# Fitting a minibinder to a Micromonospora endonuclease domain-containing protein

A tryptophan sits in a loop at the very start of the target chain, the only one at a site otherwise rich in methionines, branched hydrophobic residues and arginines. The target is an endonuclease domain-containing protein from Micromonospora, or possibly one domain of it, and its partner is a helical minibinder of 75 residues. Every structure and binding outcome here comes from computation, not measurement.

Target sequence: MWLDPIRAVTIVDTMLGQGLIDHDTLAEMAARNADRFGARRARWVFGLADGGAQSPPESQLRVRLVLGGLPRPAVQYPVRLPNRIVLHPDLAWPEYRVAVEYDGQWHADAEQLHRDRRRLNLLVGAGWLVLHVTSRRLHVEFPAVLREVRAALVARGWRR

Starting binder: MTREEFLEKMIKFFKERRKKDGFAFDKFSPGEVLLYFFLFIFENPEETDDFDEDELVKFFQEFVKEVKKEFRRER

The binder's second helix lies along the target's Met15, Met29 and Phe46, while its third and fourth helices meet the target's Arg7 and the residues nearby. Each design mutates the binder and is compared with the working design, the best one so far.

## Leu35His

Should Leu35His be considered a downgrade from the starting design?

Prediction: No, it is essentially a lateral move. In the binder's second helix, Leu35 rests against the target's Met29, Arg32 and Asn33. Histidine trades that packing for a hydrogen bond to Asn33, plausibly an even exchange on a partly polar surface. The starting design stays in place.

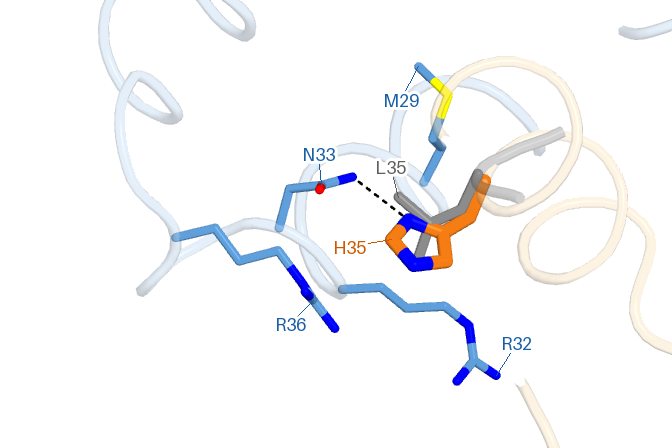
Leu35His beside the target's Met29, Arg32, Asn33 and Arg36, with the old side chain gray, the new one orange and target residues blue. Dashes in these pictures mark polar contacts in a single prediction; only those that persist from model to model count as bonds in the text.

## Val57Ala

After Val57Ala, is the binder expected to hold the target more or less avidly?

Prediction: More avidly, it seems. Val57, in the fourth helix, presses on the target's Thr14 and Met15, which alanine only grazes. Meanwhile the binder's Glu53 gains a hydrogen bond to the target's Thr10 and packs against Thr14. A smaller side chain may let this helix settle more comfortably. This becomes the working design.

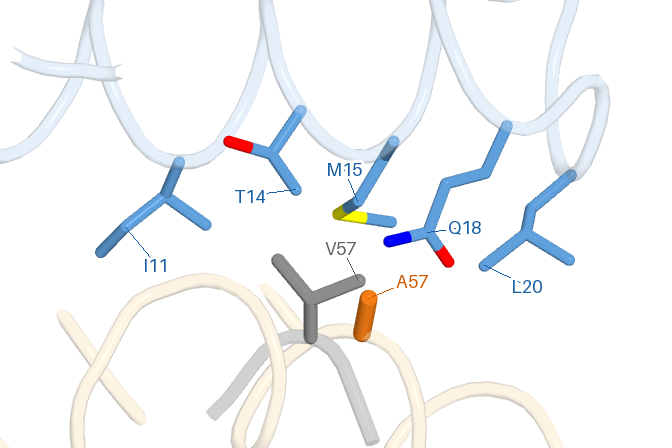
Val57Ala with the target's Ile11, Thr14, Met15, Gln18 and Leu20.

## Glu53Gln and Ala57His

Is the variant with Glu53Gln and Ala57His predicted to be the better binder?

Prediction: No, it is far worse, and no reliable bound arrangement emerges. The binder's Glu53 has a salt bridge to the target's Arg7, which neutral glutamine cannot form, and histidine adds bulk where shrinking the side chain helped. Either could be responsible, and neither is kept.

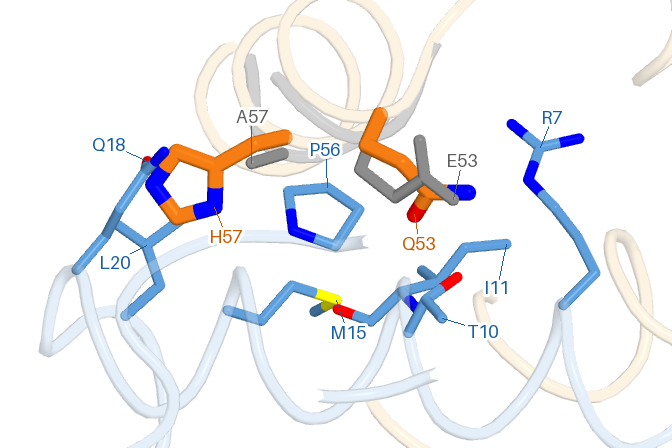
Glu53Gln and Ala57His laid onto the earlier design's pose, near the target's Arg7, Thr10, Ile11, Met15 and Gln18.

## Asp49Lys and Asp54Tyr

Suppose we claim that Asp49Lys with Asp54Tyr would impair modelled recognition of the target. True?

Prediction: Not true; recognition improves. In the third helix, Lys49 gives up the aspartate's salt bridge and hardly meets the target's Arg7. In the fourth, Tyr54 replaces a hydrogen bond to the target's Gln18 with packing on Thr14 and Pro56. A broad ring on those surfaces may outweigh the lost polar contacts, though the pair shares the credit. Both join the working design.

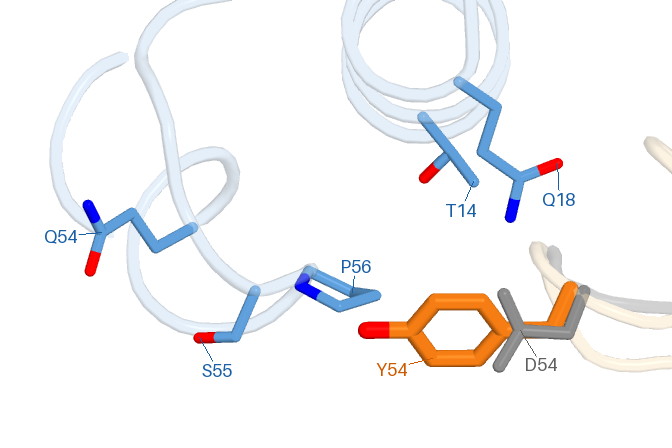
Asp54Tyr with the target's Thr14, Gln18, Ser55 and Pro56.

## Phe38Leu and Gln61Ile

Would Phe38Leu with Gln61Ile be expected to bind less well than the working design?

Prediction: Yes, much less well. From the second helix, Phe38 reaches the target's Leu3, Ile11, Val12, Phe37 and Phe46; leucine retains only Val12 and Phe46. Ile61, in the fourth helix, leans on the target's Leu20 just as glutamine does. An underfilled hydrophobic pocket is the likelier cause, although the mutations are not tested separately. Both are dropped.

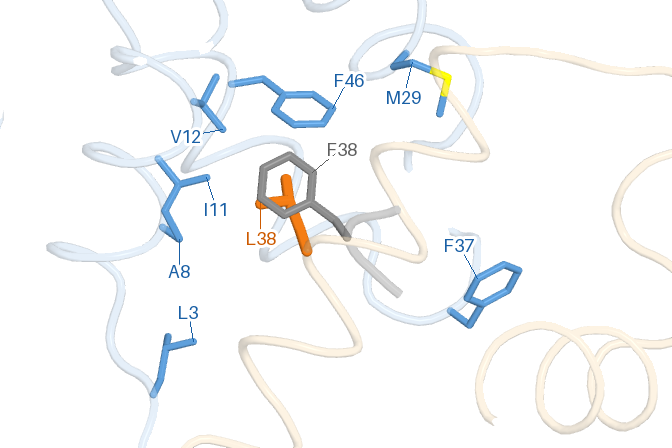
Phe38Leu among the target's Leu3, Ile11, Val12, Phe37 and Phe46.

## Phe38Tyr and Thr48Tyr

In the model, do Phe38Tyr and Thr48Tyr weaken or strengthen binding?

Prediction: They weaken it greatly. Tyr38 keeps the target's Phe46 but otherwise shifts to Ala42 and Val45, perhaps because its hydroxyl suits the original nonpolar pocket poorly. In the third helix, Tyr48 lies against the target's Leu3 and Arg7, but the backbone hydrogen bond from this position to Arg7 is gone. Either change could hurt, and the working design stands.

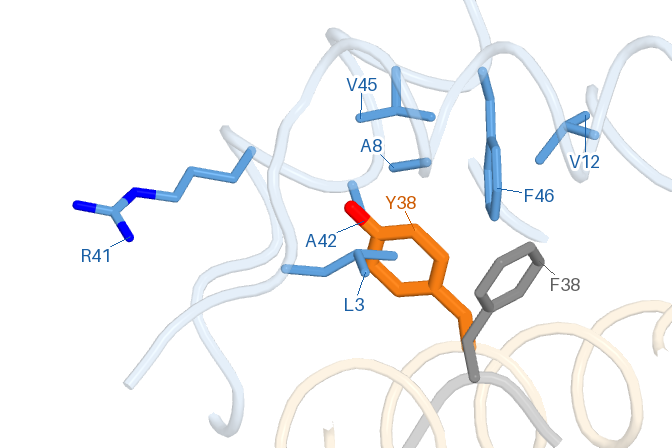
Phe38Tyr with the target's Leu3, Val12, Ala42, Val45 and Phe46.

## Phe23Leu

Does Phe23Leu count as a downgrade from the working design?

Prediction: No, the two are about level. Phe23, in a binder loop, only brushes the target's Arg36, and leucine makes no lasting contact. There seems to be little to lose here at this stage. Phe23 stays.

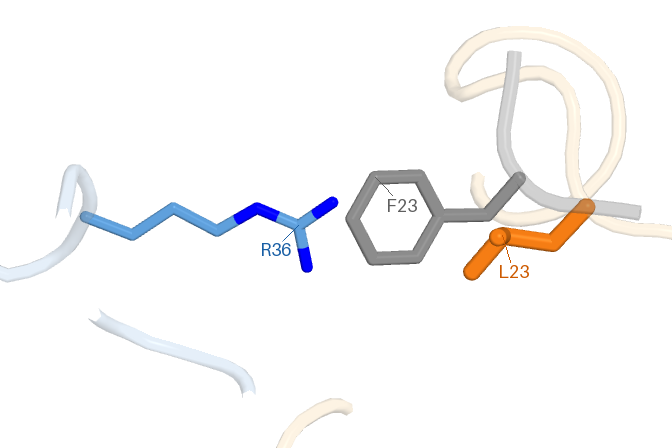
Phe23Leu near the target's Arg36.

## Glu32Ile and Phe37Leu

With Glu32Ile and Phe37Leu, is the computed binding more or less avid?

Prediction: Less avid, it appears. Both positions lie in the binder's second helix. Glu32 packs and forms a salt bridge with the target's Arg32, whereas Ile32 just skims Met29. The binder's Phe37 covers the target's Met15, which leucine scarcely reaches. A charge pair and a nonpolar contact fade together, so this design cannot separate their costs. Neither mutation is retained.

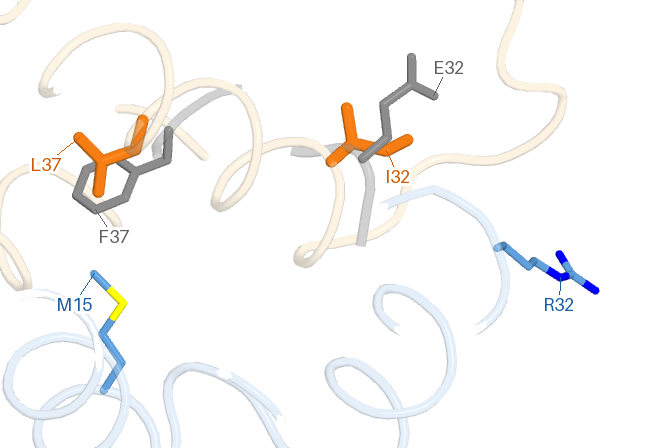
Glu32Ile and Phe37Leu with the target's Met15 and Arg32.

## Ser29Tyr and Phe37Lys

Do Ser29Tyr and Phe37Lys make for a better predicted binder?

Prediction: No, a far worse one, with no dependable placement on the target. Ser29, in the loop before the second helix, hydrogen bonds to the target's Glu28 and Arg32, and tyrosine may be too large for that role. Lysine would put a charge where a ring covers the target's Met15. These explanations remain guesses, and the pair is discarded.

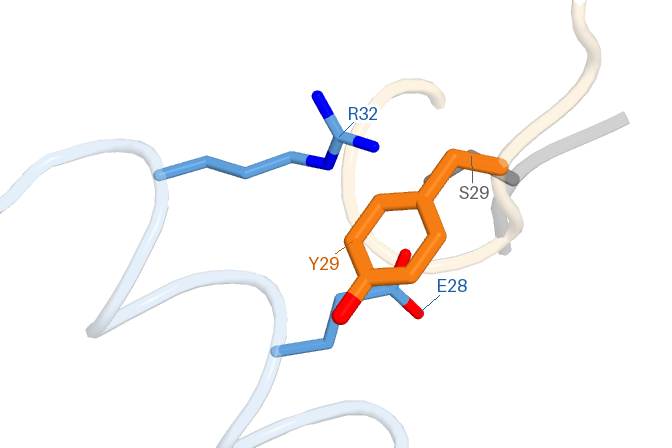
Ser29Tyr laid onto the earlier design's pose, beside the target's Glu28 and Arg32.

## Phe37Leu

Is it true that Phe37Leu alone would impair predicted recognition?

Prediction: True, recognition suffers. Leucine again makes only glancing contact with the target's Met15, and the binder's Ser29 and Gly31 lose their hydrogen bonds to the target's Glu28. The binder's Leu34 picks up Met15, apparently without making up the loss. Aromatic rings pack well against methionine, which may be why phenylalanine is preferred. It stays.

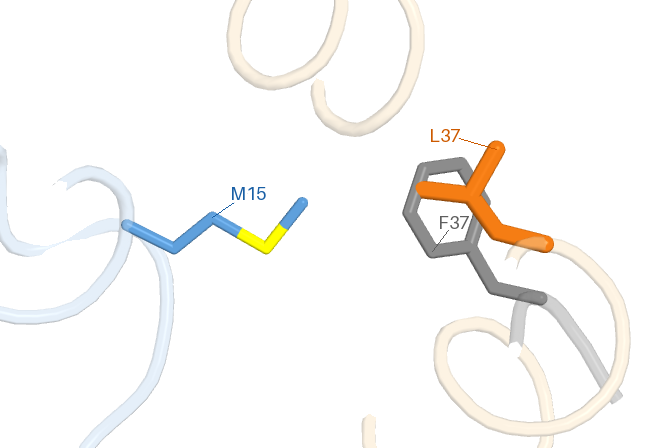
Phe37Leu next to the target's Met15.

## Arg17Lys and Asp21Glu

Would Arg17Lys with Asp21Glu bind less well than the working design in the model?

Prediction: No, about as well. Both sit in the first helix. Arg17 holds a positive charge near the target's Arg36, while Lys17 has no persistent contact. Glu21 preserves the aspartate's salt bridge to Arg36. Both swaps conserve charge, which may explain the small effect. The working design is unchanged.

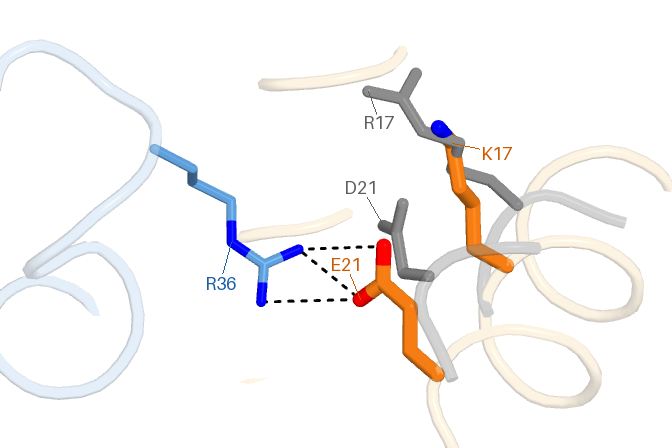
Asp21Glu and Arg17Lys near the target's Arg36.

## Ser29Asp and Leu35Phe

Are Ser29Asp and Leu35Phe expected to weaken or strengthen binding?

Prediction: They strengthen it. Asp29 loses the serine's hydrogen bonds and only lightly touches the target's Arg32. Phe35 keeps the leucine's contacts with the target's Met29, Asn33 and Phe37, and exchanges Arg32 for Arg36. The binder's Phe38 also gains the target's Met15, Ile21 and Leu26. The larger nonpolar ring may seat the second helix better, though Asp29 could contribute too. Both enter the working design.

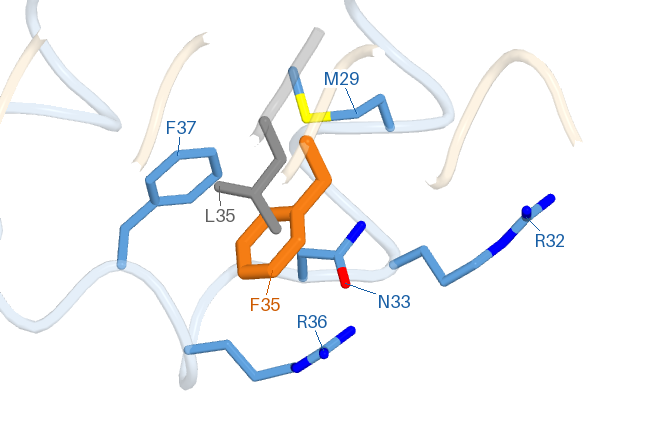
Leu35Phe with the target's Met29, Arg32, Asn33, Arg36 and Phe37.

## Phe38Ile and Phe42Leu

Should we regard Phe38Ile with Phe42Leu as a downgrade?

Prediction: Yes, it is a step down. Ile38 keeps the target's Val12 and Phe46 and adds Val45, but loses Met15, Ile21, Leu26, Met29 and Phe37. Further along the second helix, Leu42 shifts toward the target's Arg41 and Val45, giving up Trp2, Phe37, Phe46 and a backbone hydrogen bond with Leu3. The smaller side chains probably fill this surface less fully. Both rings stay.

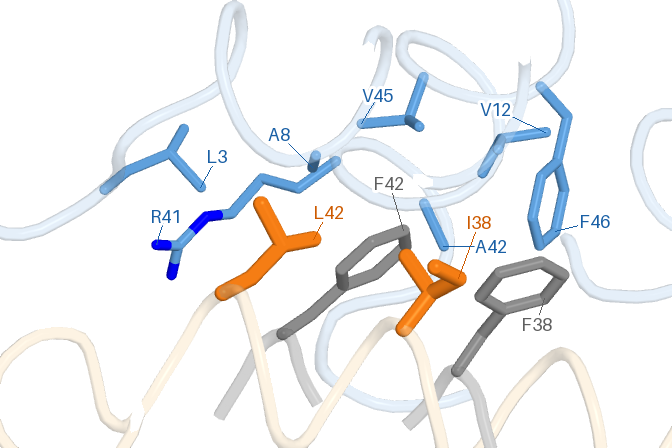
Phe42Leu and Phe38Ile with the target's Leu3, Ala8, Val12, Arg41, Val45 and Phe46.

## Phe42Leu and Glu47Leu

After Phe42Leu and Glu47Leu, does the modelled binder grip more or less avidly?

Prediction: Far less avidly, it seems. This time Leu42 holds on to the target's Trp2 and Leu3, backbone hydrogen bond included, but loses Ala8, Phe37 and Phe46. Position 47, in the third helix, has no stable target contact as either residue, though neighboring Thr48 loses a hydrogen bond to the target's Arg7. The missing ring is a plausible cause, but Leu47 could act indirectly. Neither is carried forward.

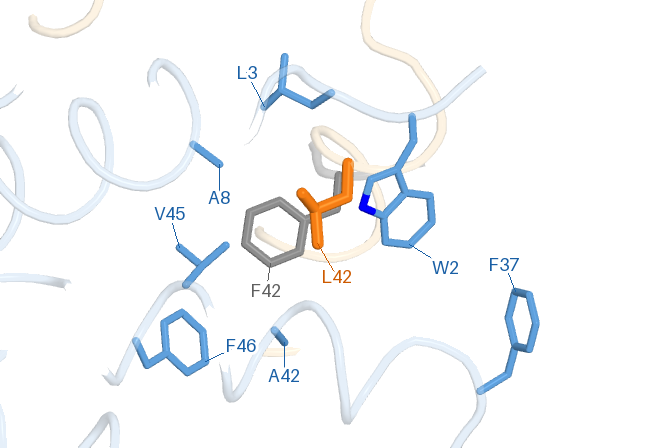
Phe42Leu with the target's Trp2, Leu3, Ala8, Phe37 and Phe46.

## Pro30Ile and Phe42Leu

Is Pro30Ile with Phe42Leu predicted to be the better binder?

Prediction: No, it is much worse. Pro30, at the start of the second helix, makes no sustained target contact, and isoleucine just grazes the target's Leu20 and Thr25. Leu42 meets the target's Met1, Trp2, Leu3 and Phe37 but loses Ala8, Phe46 and the backbone hydrogen bond. Every Leu42 design loses Phe46 at this position, which suggests the ring's reach matters, although removing proline may also disturb the helix. The working design holds.

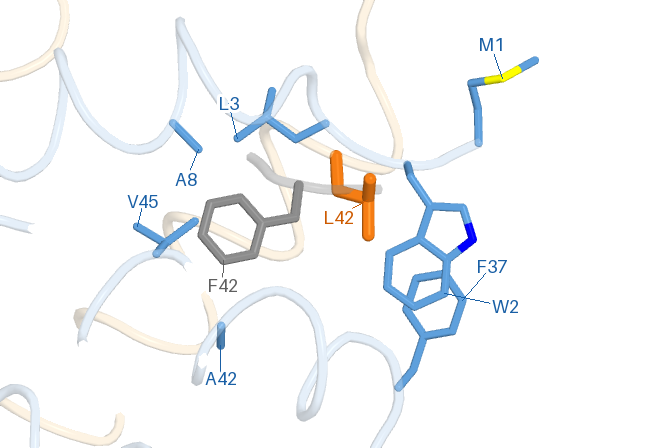
Phe42Leu with the target's Met1, Trp2, Leu3, Ala8 and Phe37.

## Glu53Arg and Phe60Tyr

Consider the claim that Glu53Arg with Phe60Tyr would impair computed recognition. True?

Prediction: True, and severely. In the fourth helix, Arg53 hydrogen bonds to the target's Thr14 and keeps Pro56, but leaves Thr10 and Ile11. Tyr60 retains the target's Met15 and Ile21 while losing Leu20, and the binder's Tyr54 slips off Pro56. A positive charge near the target's Arg7, or a hydroxyl on a nonpolar patch, could be the trouble. Neither is adopted.

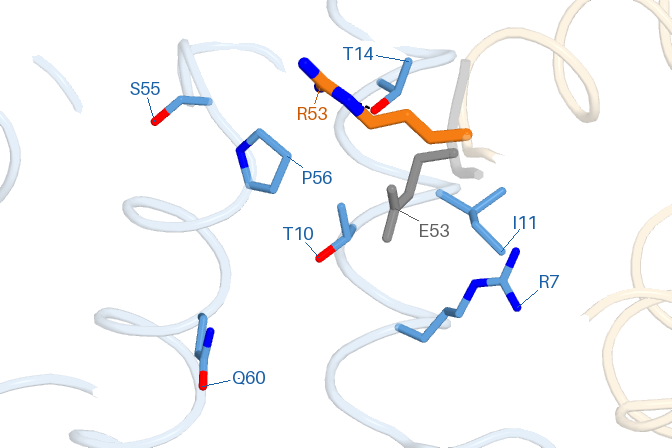
Glu53Arg with the target's Arg7, Thr10, Ile11, Thr14 and Pro56.

## The final design

The best design carries Ser29Asp, Leu35Phe, Asp49Lys, Asp54Tyr and Val57Ala. It is predicted to bind far better than the starting design, with a confidently modelled interface.

Final binder: MTREEFLEKMIKFFKERRKKDGFAFDKFDPGEVLFYFFLFIFENPEETKDFDEYELAKFFQEFVKEVKKEFRRER

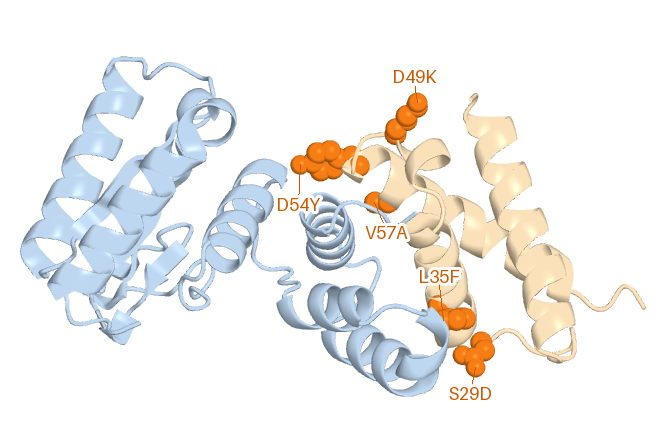
The whole final complex, with the target pale blue, the binder pale orange and the side chains that differ from the start as orange spheres.

## What this target wants

The predictions favor a row of phenylalanines on the binder's second helix. Phe35 lies against the target's Met29 and Arg36, Phe37 covers Met15, Phe38 fills the pocket around Val12 and Phe46, and Phe42 spans Trp2, Leu3 and Phe46. The evidence is cleanest for the binder's Phe37, since the others are replaced or introduced by phenylalanine only in paired mutations.

On the fourth helix, they favor a small residue at 57, alongside Glu53, Tyr54 on the target's Thr14 and Pro56, and Phe60 on its Met15, Leu20 and Ile21. At the edges, the final design keeps an acid at 21 paired with the target's Arg36, and backbone hydrogen bonds from Thr48 and Phe51 to its Arg7. The salt bridge from binder position 49 appears dispensable.

The predictions discourage smaller aliphatic side chains at binder positions 37, 38 and 42. With less certainty, they also argue against hydroxyls on the rings at 38 and 60, a charge at 37, bulk at 29 or 57, and removing the acid at 53.